Replacing residues in a minibinder against a Ruminococcus DUF1643 protein

The target, a DUF1643 domain-containing protein from Ruminococcus sp.: MSLTNTVEAISTVKTTAVFSKNRKDRYLLKIEWDNNKKSLTIIMTFPSSADELTLDQTTMLVRNEAIKNDFGSVSIVNVFSSINNEAPKIDKTNTSIVMRECENADTIIVAYGRSTSFEEEKKAFLNALTEHYNDKLHTIIDSKGLMFSHPLSPFAHQWNIQKLDLKR

The starting binder, 81 residues long: NEEEEELEELEELYASGASSSSERRRVVAIFIRLARRILAARGINMSMSELEFLLEQVEEDPEIREAFLSFARAFLRRRRQ

This is the structural model for those sequences.
């Protein structure tokens, strides 16, 4: 039986999450939908509540904007891996996974916002990224013209992706 | 109580400008604890990312900062009743 004037569109999305064994740390959330397009790694501060199946607002915003900007995958990584820890610490496994995803990506976006929270840790990450991946570093510029915008910002709901050239 | 003392300290740090690294770290620590507890009592469970974004708003906009401090003080006052 055929349905007149309809078309079926089908897509497949692969989501990979990497957690610690007790699942108190999320090291990676990778979402892939088109292997023929460029890959993105986005760096924020803290993992969201999303996992390999469940989306949250941050993950939805990132996925949708990555698609709109013609990426084929996004790796979501963070400065800290702990979920809901008010006194987070840098995790060496997390740092290794962040650097691996940055090495493998075509584009890296630093999107951890502009608050003064954890500024030493953010500075150390940015310095390491600049040393190794400067040619791939980008930021989201918000509607006020400010860098490092986080995807939750209402001023960054459409991505303005700009190259971040800290070495000149 | 301890929460009221922390709110008072936060207000003092904002009034002084919190110019040193140690002062900024103290502001962040107090803000995260207070905001999480106050919002959780209202049934709002914010992630660390959402709290960090709220902190960004409080730091960038003095009107939002004052609104937050006023809500926090009113909330703590109500719990004593």
């Amino acid at each position: 039986m055929s349905l007149t004037n309809t078309v079926e569109a089908i897509s497949t999305v692969k989501t990979t999450a990497v957690f610690s064994k007790n699942r108190k740390d999320r090291y990676l959330l990778k979402i892939e939908w088109d292997n023929n397009k460029k890959s993105l790694t986005i760096i924020m501060t803290f993992p969201s509540s999303a996992d390999e199946l469940t989306l949250d607002q941050t993950t939805m915003l990132v996925r949708n904007e990555a698609i709109k900007n013609d990426f084929g995958s996004v790796s979501i990584v963070n400065v800290f891996s702990s979920i809901n820890n008010e006194a987070p610490k840098i995790d060496k496994t997390n740092t290794s996974i962040v650097m691996r995803e940055c090495e493998n990506a075509d584009t890296i976006i630093v999107a951890y916002g502009r608050s003064t929270s954890f500024e030493e840790e953010k500075k150390a990450f940015l310095n390491a990224l600049t040393e190794h991946y400067n040619d791939k570093l980008h930021t989201i510029i918000d509607s006020k013209g400010l860098m490092f915008s986080h995807p939750l910002s209402p001023f960054a709901h459409q991505w303005n992706i700009q190259k971040l050239d800290l070495k000149r | 109580n301890e929460e009221e003392e922390e709110l008072e300290e936060l207000e003092e740090l904002y009034a002084s400008g919190a110019s040193s690294s140690s002062e900024r770290r103290r502001v962040v620590a107090i803000f995260i604890r207070l905001a999480r507890r106050i919002l959780a009592a209202r049934g709002i469970n914010m992630s660390m990312s959402e709290l960090e974004f709220l902190l960004e708003q409080v730091e960038e906009d003095p009107e939002i900062r004052e609104a937050f401090l006023s809500f926090a003080r009113a909330f703590l006052r109500r719990r004593r009743q």

The site consists mostly of target loops, including T45 and F46, N84 to E86, Y112 to S117, and H150 to P154, with helical E119, E120 and K122 alongside. The binder meets it with helices 2 and 3. Every structure and every change in binding described here is computed, not measured.

Trial 1 makes S16G in binder helix 1, where the serine has no steady target contact. Predicted affinity improves. Glycine makes no contact either, so the interface does not explain the gain. S16G is carried forward in the running best.

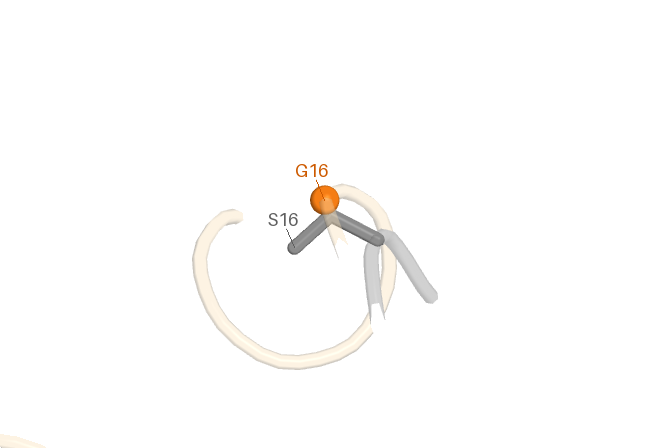
S16G, with no target residue near enough to draw; close-ups show old side chains in gray, new ones in orange and target residues in blue. Throughout, dashed lines are the polar contacts of just the one model drawn; the description keeps to bonds found in a majority of the models.

Trial 2 combines R33P/R36E/E50G/E60A. Binder R33 grazes target E86, while R36 forms a salt bridge with it and hydrogen-bonds to target N84. Binder E50 brushes target Q57 and L152, and E60 pairs with target R114. The modeled complex suggests much looser binding, and its arrangement is uncertain. Proline and glycine may destabilize the helices, and E36 may repel target E86, but these effects cannot be separated.

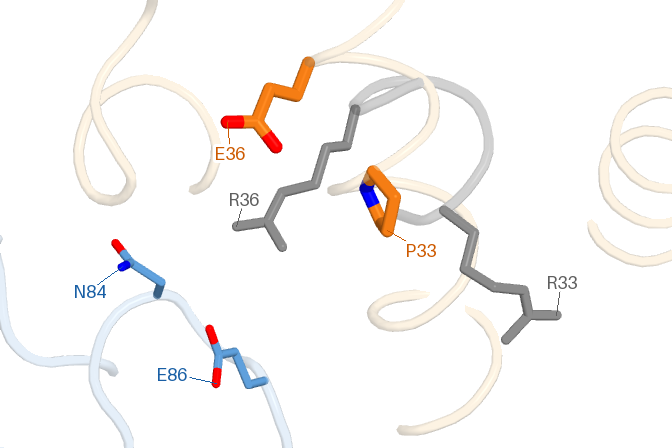
R36E and R33P beside target N84 and E86.

Trial 3 makes E52L in helix 3. The glutamate hydrogen-bonds to target T45 and S117, lies against F46 and forms a salt bridge with K122. When leucine is introduced, predicted binding is greatly weakened. It touches target T45, F46 and F118 but makes no polar bonds, which probably leaves the glutamate's partners unsatisfied.

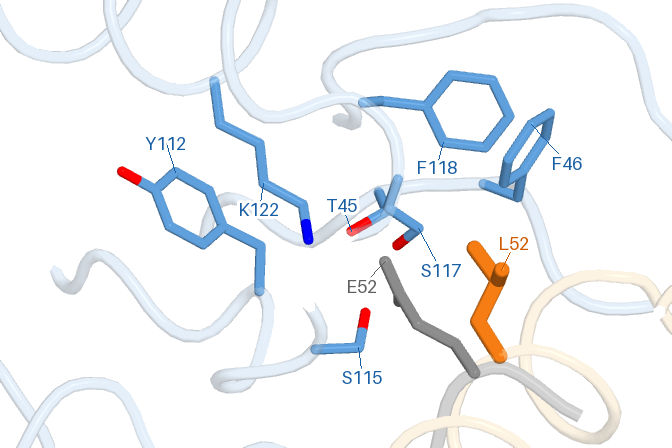
E52L among target T45, F46, S117, F118 and K122.

Trial 4 makes R25Q in helix 2, where the arginine pairs with target E120. Owing to this replacement, the complex is predicted to weaken. Glutamine only grazes E120, and binder S21 loses its hydrogen bond to that residue. The missing positive charge is the likely cause.

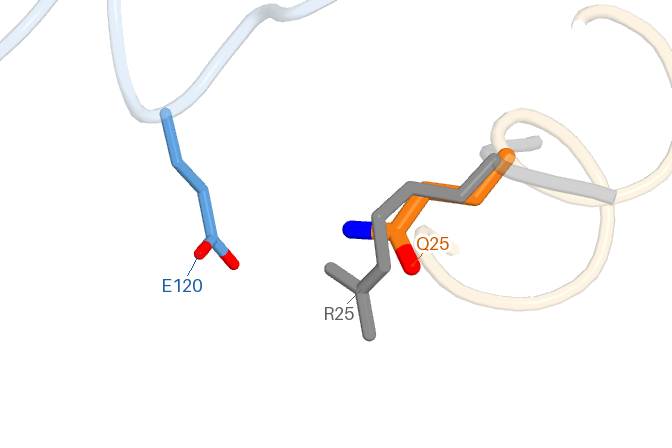
R25Q beside target E120.

Trial 5 combines V28A/S47N/S49Q/E52D. Binder V28 rests on target S117, loop residue S47 has no steady partner, S49 skims target F46, H150 and L152, and E52 bonds to target T45, S117 and K122. Under this variant, the interaction is expected to be about the same, so the running best stays. Binder A28 still touches target S117, Q49 hydrogen-bonds to target T58 and the F46 backbone, and D52 bonds to target S115 and S117 without the salt bridge. Gains and losses may cancel.

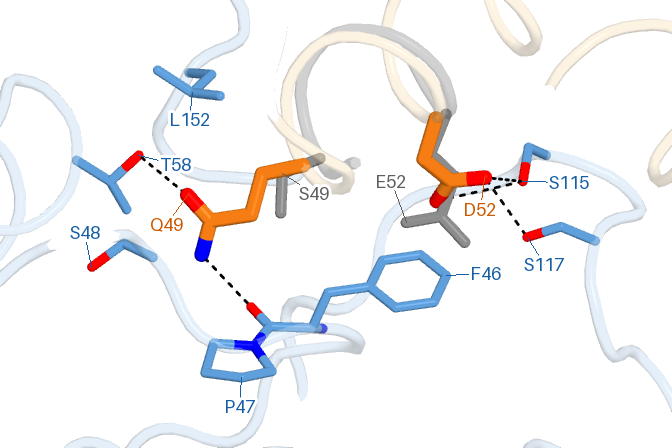
E52D and S49Q near target F46, T58, S115 and S117.

Trial 6 makes S49F, replacing the helix 3 serine that lightly touches target F46, H150 and L152. Predicted affinity falls sharply. The ring contacts those residues plus target M44 and T58, but binder E52 and F53 lose packing against target S117 and P154, respectively. A rigid, bulky group here may displace the helix, so more contact need not help.

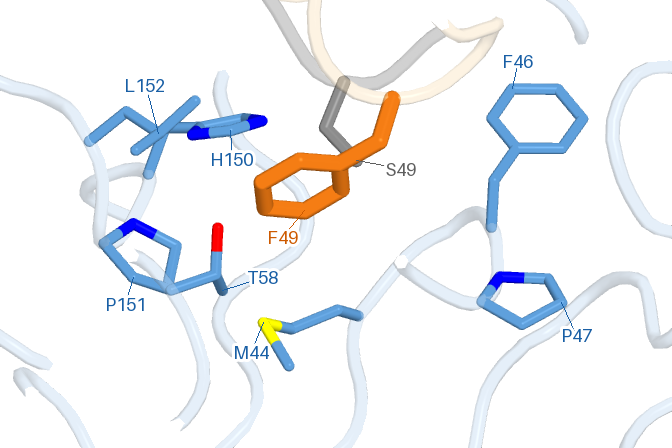
S49F among target M44, F46, T58, H150 and L152.

Trial 7 combines R25Q/V28L/E52W/E56Y. The original residues meet target E120, S117, K122 and R114, respectively, all but the valine through salt bridges. The model suggests far looser binding and offers no reliable placement. Losing these charge pairs while adding bulky rings is a plausible reason.

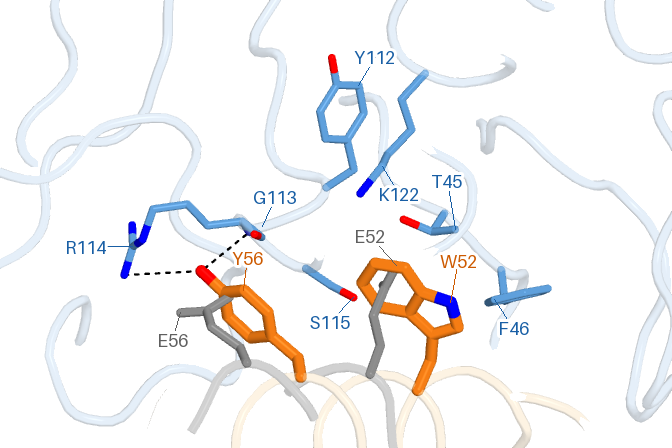
E52W and E56Y near target T45, F46, R114 and K122.

Trial 8 makes E52N, exchanging the glutamate that bonds to target T45, S117 and K122 for a shorter, neutral amide. With this replacement, predicted binding is much weaker. Asparagine touches target F46 and hydrogen-bonds to S115 and S117, just as aspartate does in trial 5. That comparison suggests the negative charge itself matters, although the aspartate comes with other replacements.

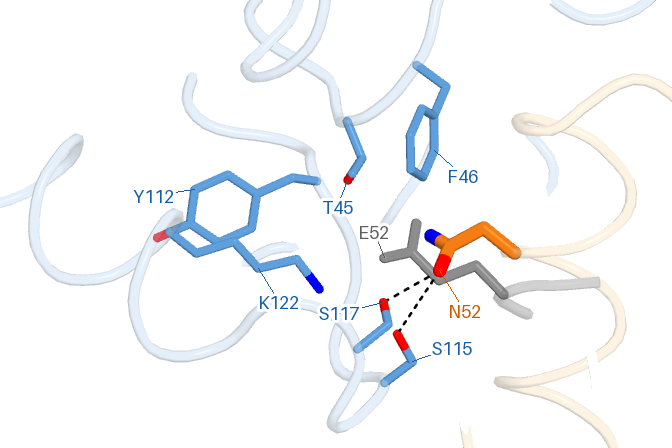
E52N near target F46, S115, S117 and K122.

Trial 9 combines R25E/E50A/E52K/F53I. Binder R25 and E52 pair with target E120 and K122, E50 brushes target Q57 and L152, and F53 lies against target S153 and P154. Together, these replacements are predicted to weaken the complex severely, leaving no trustworthy geometry. Both charge reversals would bring like charges together, which probably contributes.

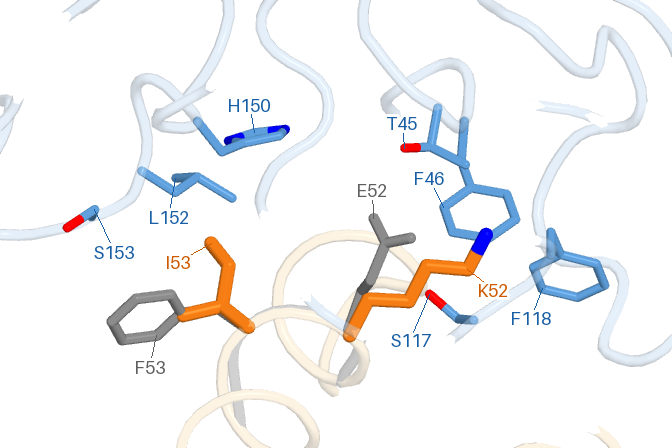
E52K and F53I, overlaid on the earlier design's pose, near target F46, S117, L152 and S153.

Trial 10 makes R25L, again at the arginine paired with target E120. The interaction is expected to be disfavored. Leucine finds no steady contact, and binder S21 again lets go of E120. Neither a neutral amide nor a hydrocarbon seems to substitute for the charge.

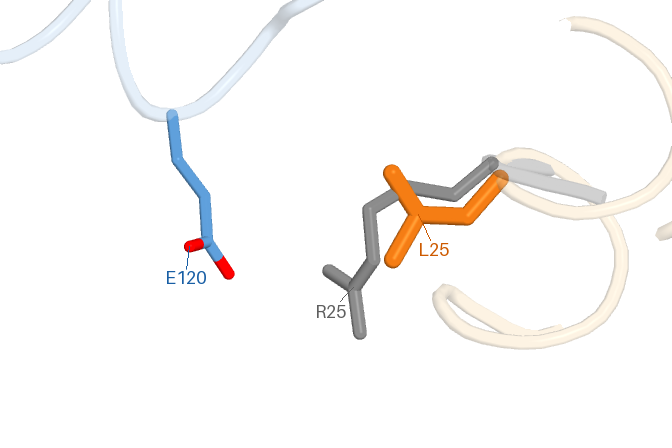
R25L beside target E120.

Trial 11 combines S20T/R25Q/S49Q/E59Q. Binder S20 sits in a loop without steady contact, R25 pairs with target E120, S49 skims target F46, H150 and L152, and E59 touches target S115 and hydrogen-bonds to T116. Computed affinity worsens. Binder Q49 bonds to target T58 and the F46 backbone, and Q59 to the target R114 and T116 backbones, but Q25 has no partner. R25Q, unfavorable alone, could account for the decline.

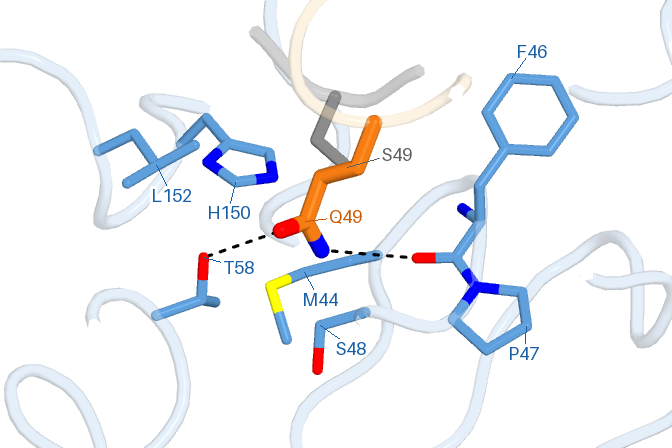
S49Q near target F46, S48, T58, H150 and L152.

Trial 12 combines R25F/M48S/S49F/E59L. Binder M48 nestles against target F46 and N84 to E86, with S49 lightly touching F46, while R25 and E59 bond to target E120 and T116. Modeling suggests much looser binding, with no dependable arrangement. S49F is already costly alone, and the other replacements probably remove packing and polar bonds.

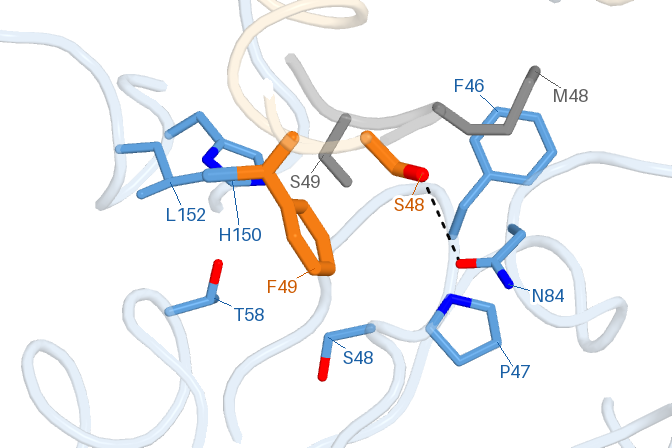
S49F and M48S near target F46, T58, N84 and L152.

Trial 13 combines R24K/I32K/E52L/E56L. Binder R24 pairs with target E119, I32 leans on target E86, and E52 and E56 pair with target K122 and R114. When these replacements are introduced, predicted binding drops steeply and the binder's position is unclear. E52L could suffice to explain this, so little is learned about the others.

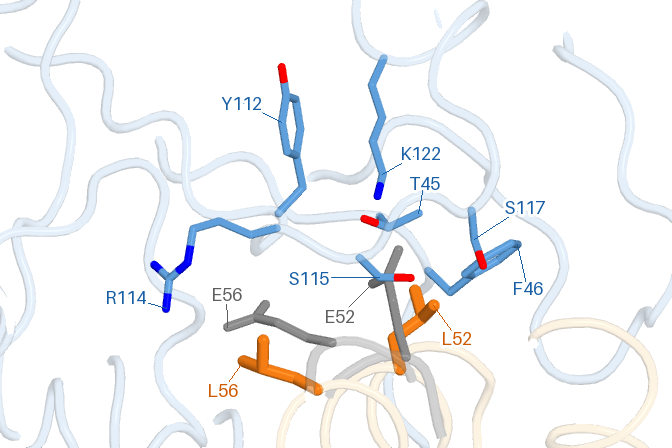
E52L and E56L near target T45, R114, S117 and K122.

Trial 14 combines R36Q/S49L/E52Y/F53M. Binder R36 and E52 form salt bridges with target E86 and K122, S49 skims target F46, H150 and L152, and F53 covers target S153 and P154. Owing to this set, the modeled complex weakens greatly. Binder Q36 only grazes target E86, L49 and M53 meet target H150 and L152, and Y52 lies against target F46, S117 and F118. The new packing apparently cannot repay the lost polar bonds.

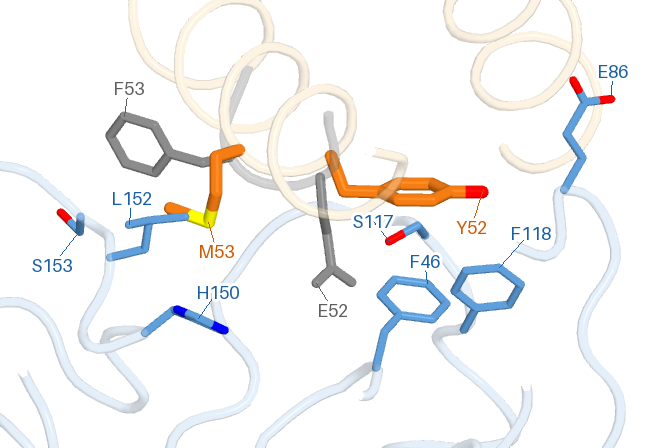
E52Y and F53M near target F46, F118, H150 and L152.

Trial 15 combines R33Y/M48L/E50R/E56D. Binder R33 and E50 have glancing contacts with target E86 and Q57, M48 rests on target F46 and N84 to E86, and E56 bonds to target R114. The interaction is predicted to be strongly disfavored, with no convincing placement. Branched leucine may fit poorly, or aspartate may fall short of R114, but neither is tested alone.

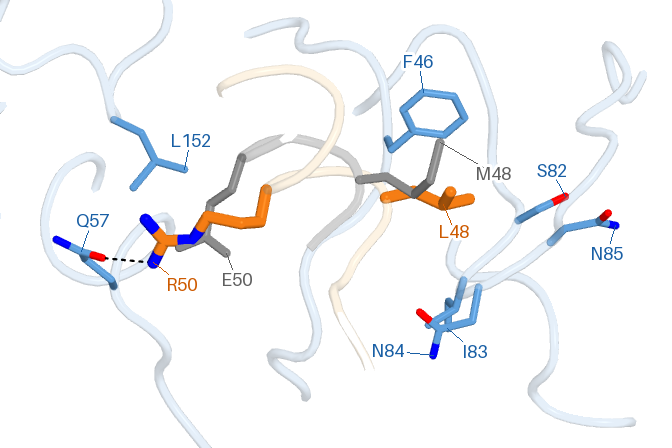
M48L and E50R near target F46, Q57, N84 and N85.

Trial 16 makes E60A in helix 3, where the glutamate forms a salt bridge with target R114. Predicted affinity is maintained, and the running best stays. Alanine has no steady contact, so this bridge appears dispensable, perhaps because binder E56 also engages R114.

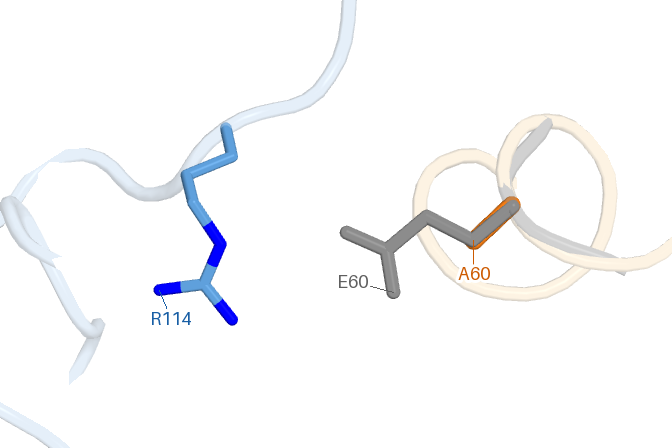
E60A beside target R114.

Trial 17 makes M46A in the binder loop before helix 3, where the methionine has no steady target contact. The modeled complex suggests looser binding. Alanine makes no contact either, but binder R36 loses its hydrogen bond to target N84. The methionine may support the binder's own fold.

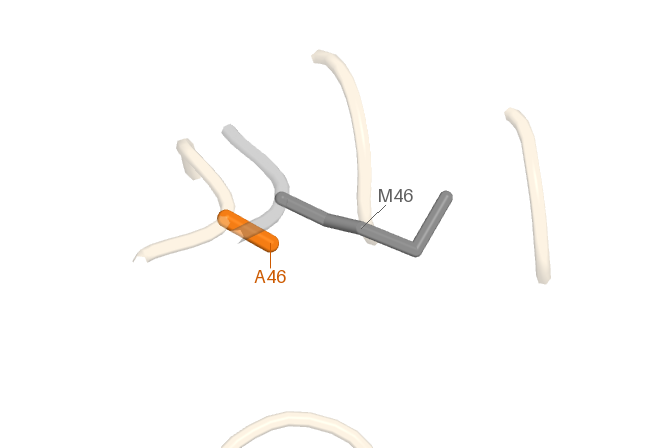
M46A, with no target residue near enough to draw.

Trial 18 combines R25K/E52D/F53V/A67L. Binder R25 and E52 pair with target E120 and K122, F53 lies against target S153 and P154, and A67 in helix 4 has no steady contact. With these replacements, predicted binding improves. Binder K25 and D52 retain both salt bridges, and D52 hydrogen-bonds to target S115 and S117. Binder V53 settles against target H150 and L152, while L67 makes no steady contact. Preserving the charges while changing the packing may help, but no single replacement can take the credit. The whole set is carried forward.

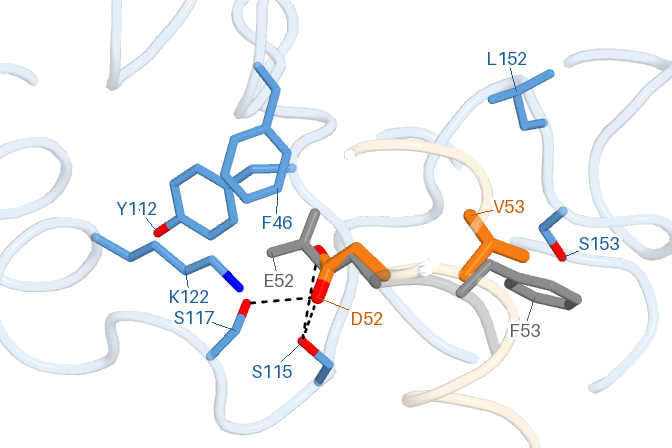
E52D and F53V near target F46, S115, S117, K122 and L152.

The best design overall carries S16G/R25K/E52D/F53V/A67L and is predicted to bind better than the start, with a confidently modeled interface.

Its sequence: NEEEEELEELEELYAGGASSSSERKRVVAIFIRLARRILAARGINMSMSELDVLLEQVEEDPEIRELFLSFARAFLRRRRQ

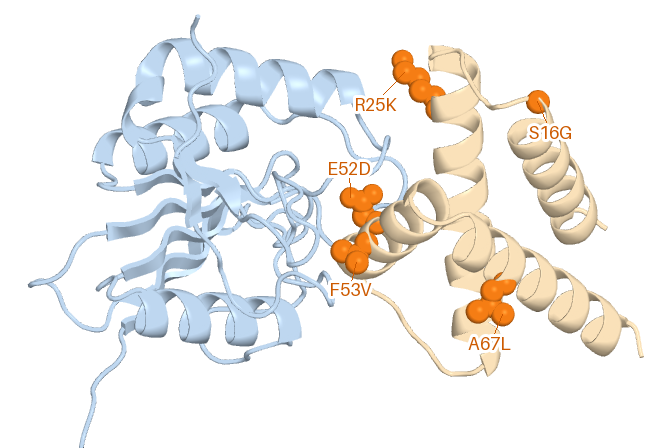
The final complex, with the target pale blue, the binder pale orange and side chains that differ from the start as orange spheres.

Against this target, the predictions most clearly favor an acidic side chain at binder position 52, glutamate or aspartate, near target S117 and K122. They also favor arginine or lysine at binder position 25, facing target E120. Position 49 suits serine and seems to tolerate glutamine, while position 53 accommodates phenylalanine or valine against the target's H150 to P154 loop.

The favored designs also keep binder R24 against target E119, R36 and I32 against E86, M48 against F46 and N84 to E86, E56 against R114, and E59 against T116, though none of these is tested alone. Binder E60 appears optional. The predictions argue against neutral or reversed charges at binder positions 25 and 52, phenylalanine at 49, and trimming M46 to alanine, even though that residue makes no steady contact with the target.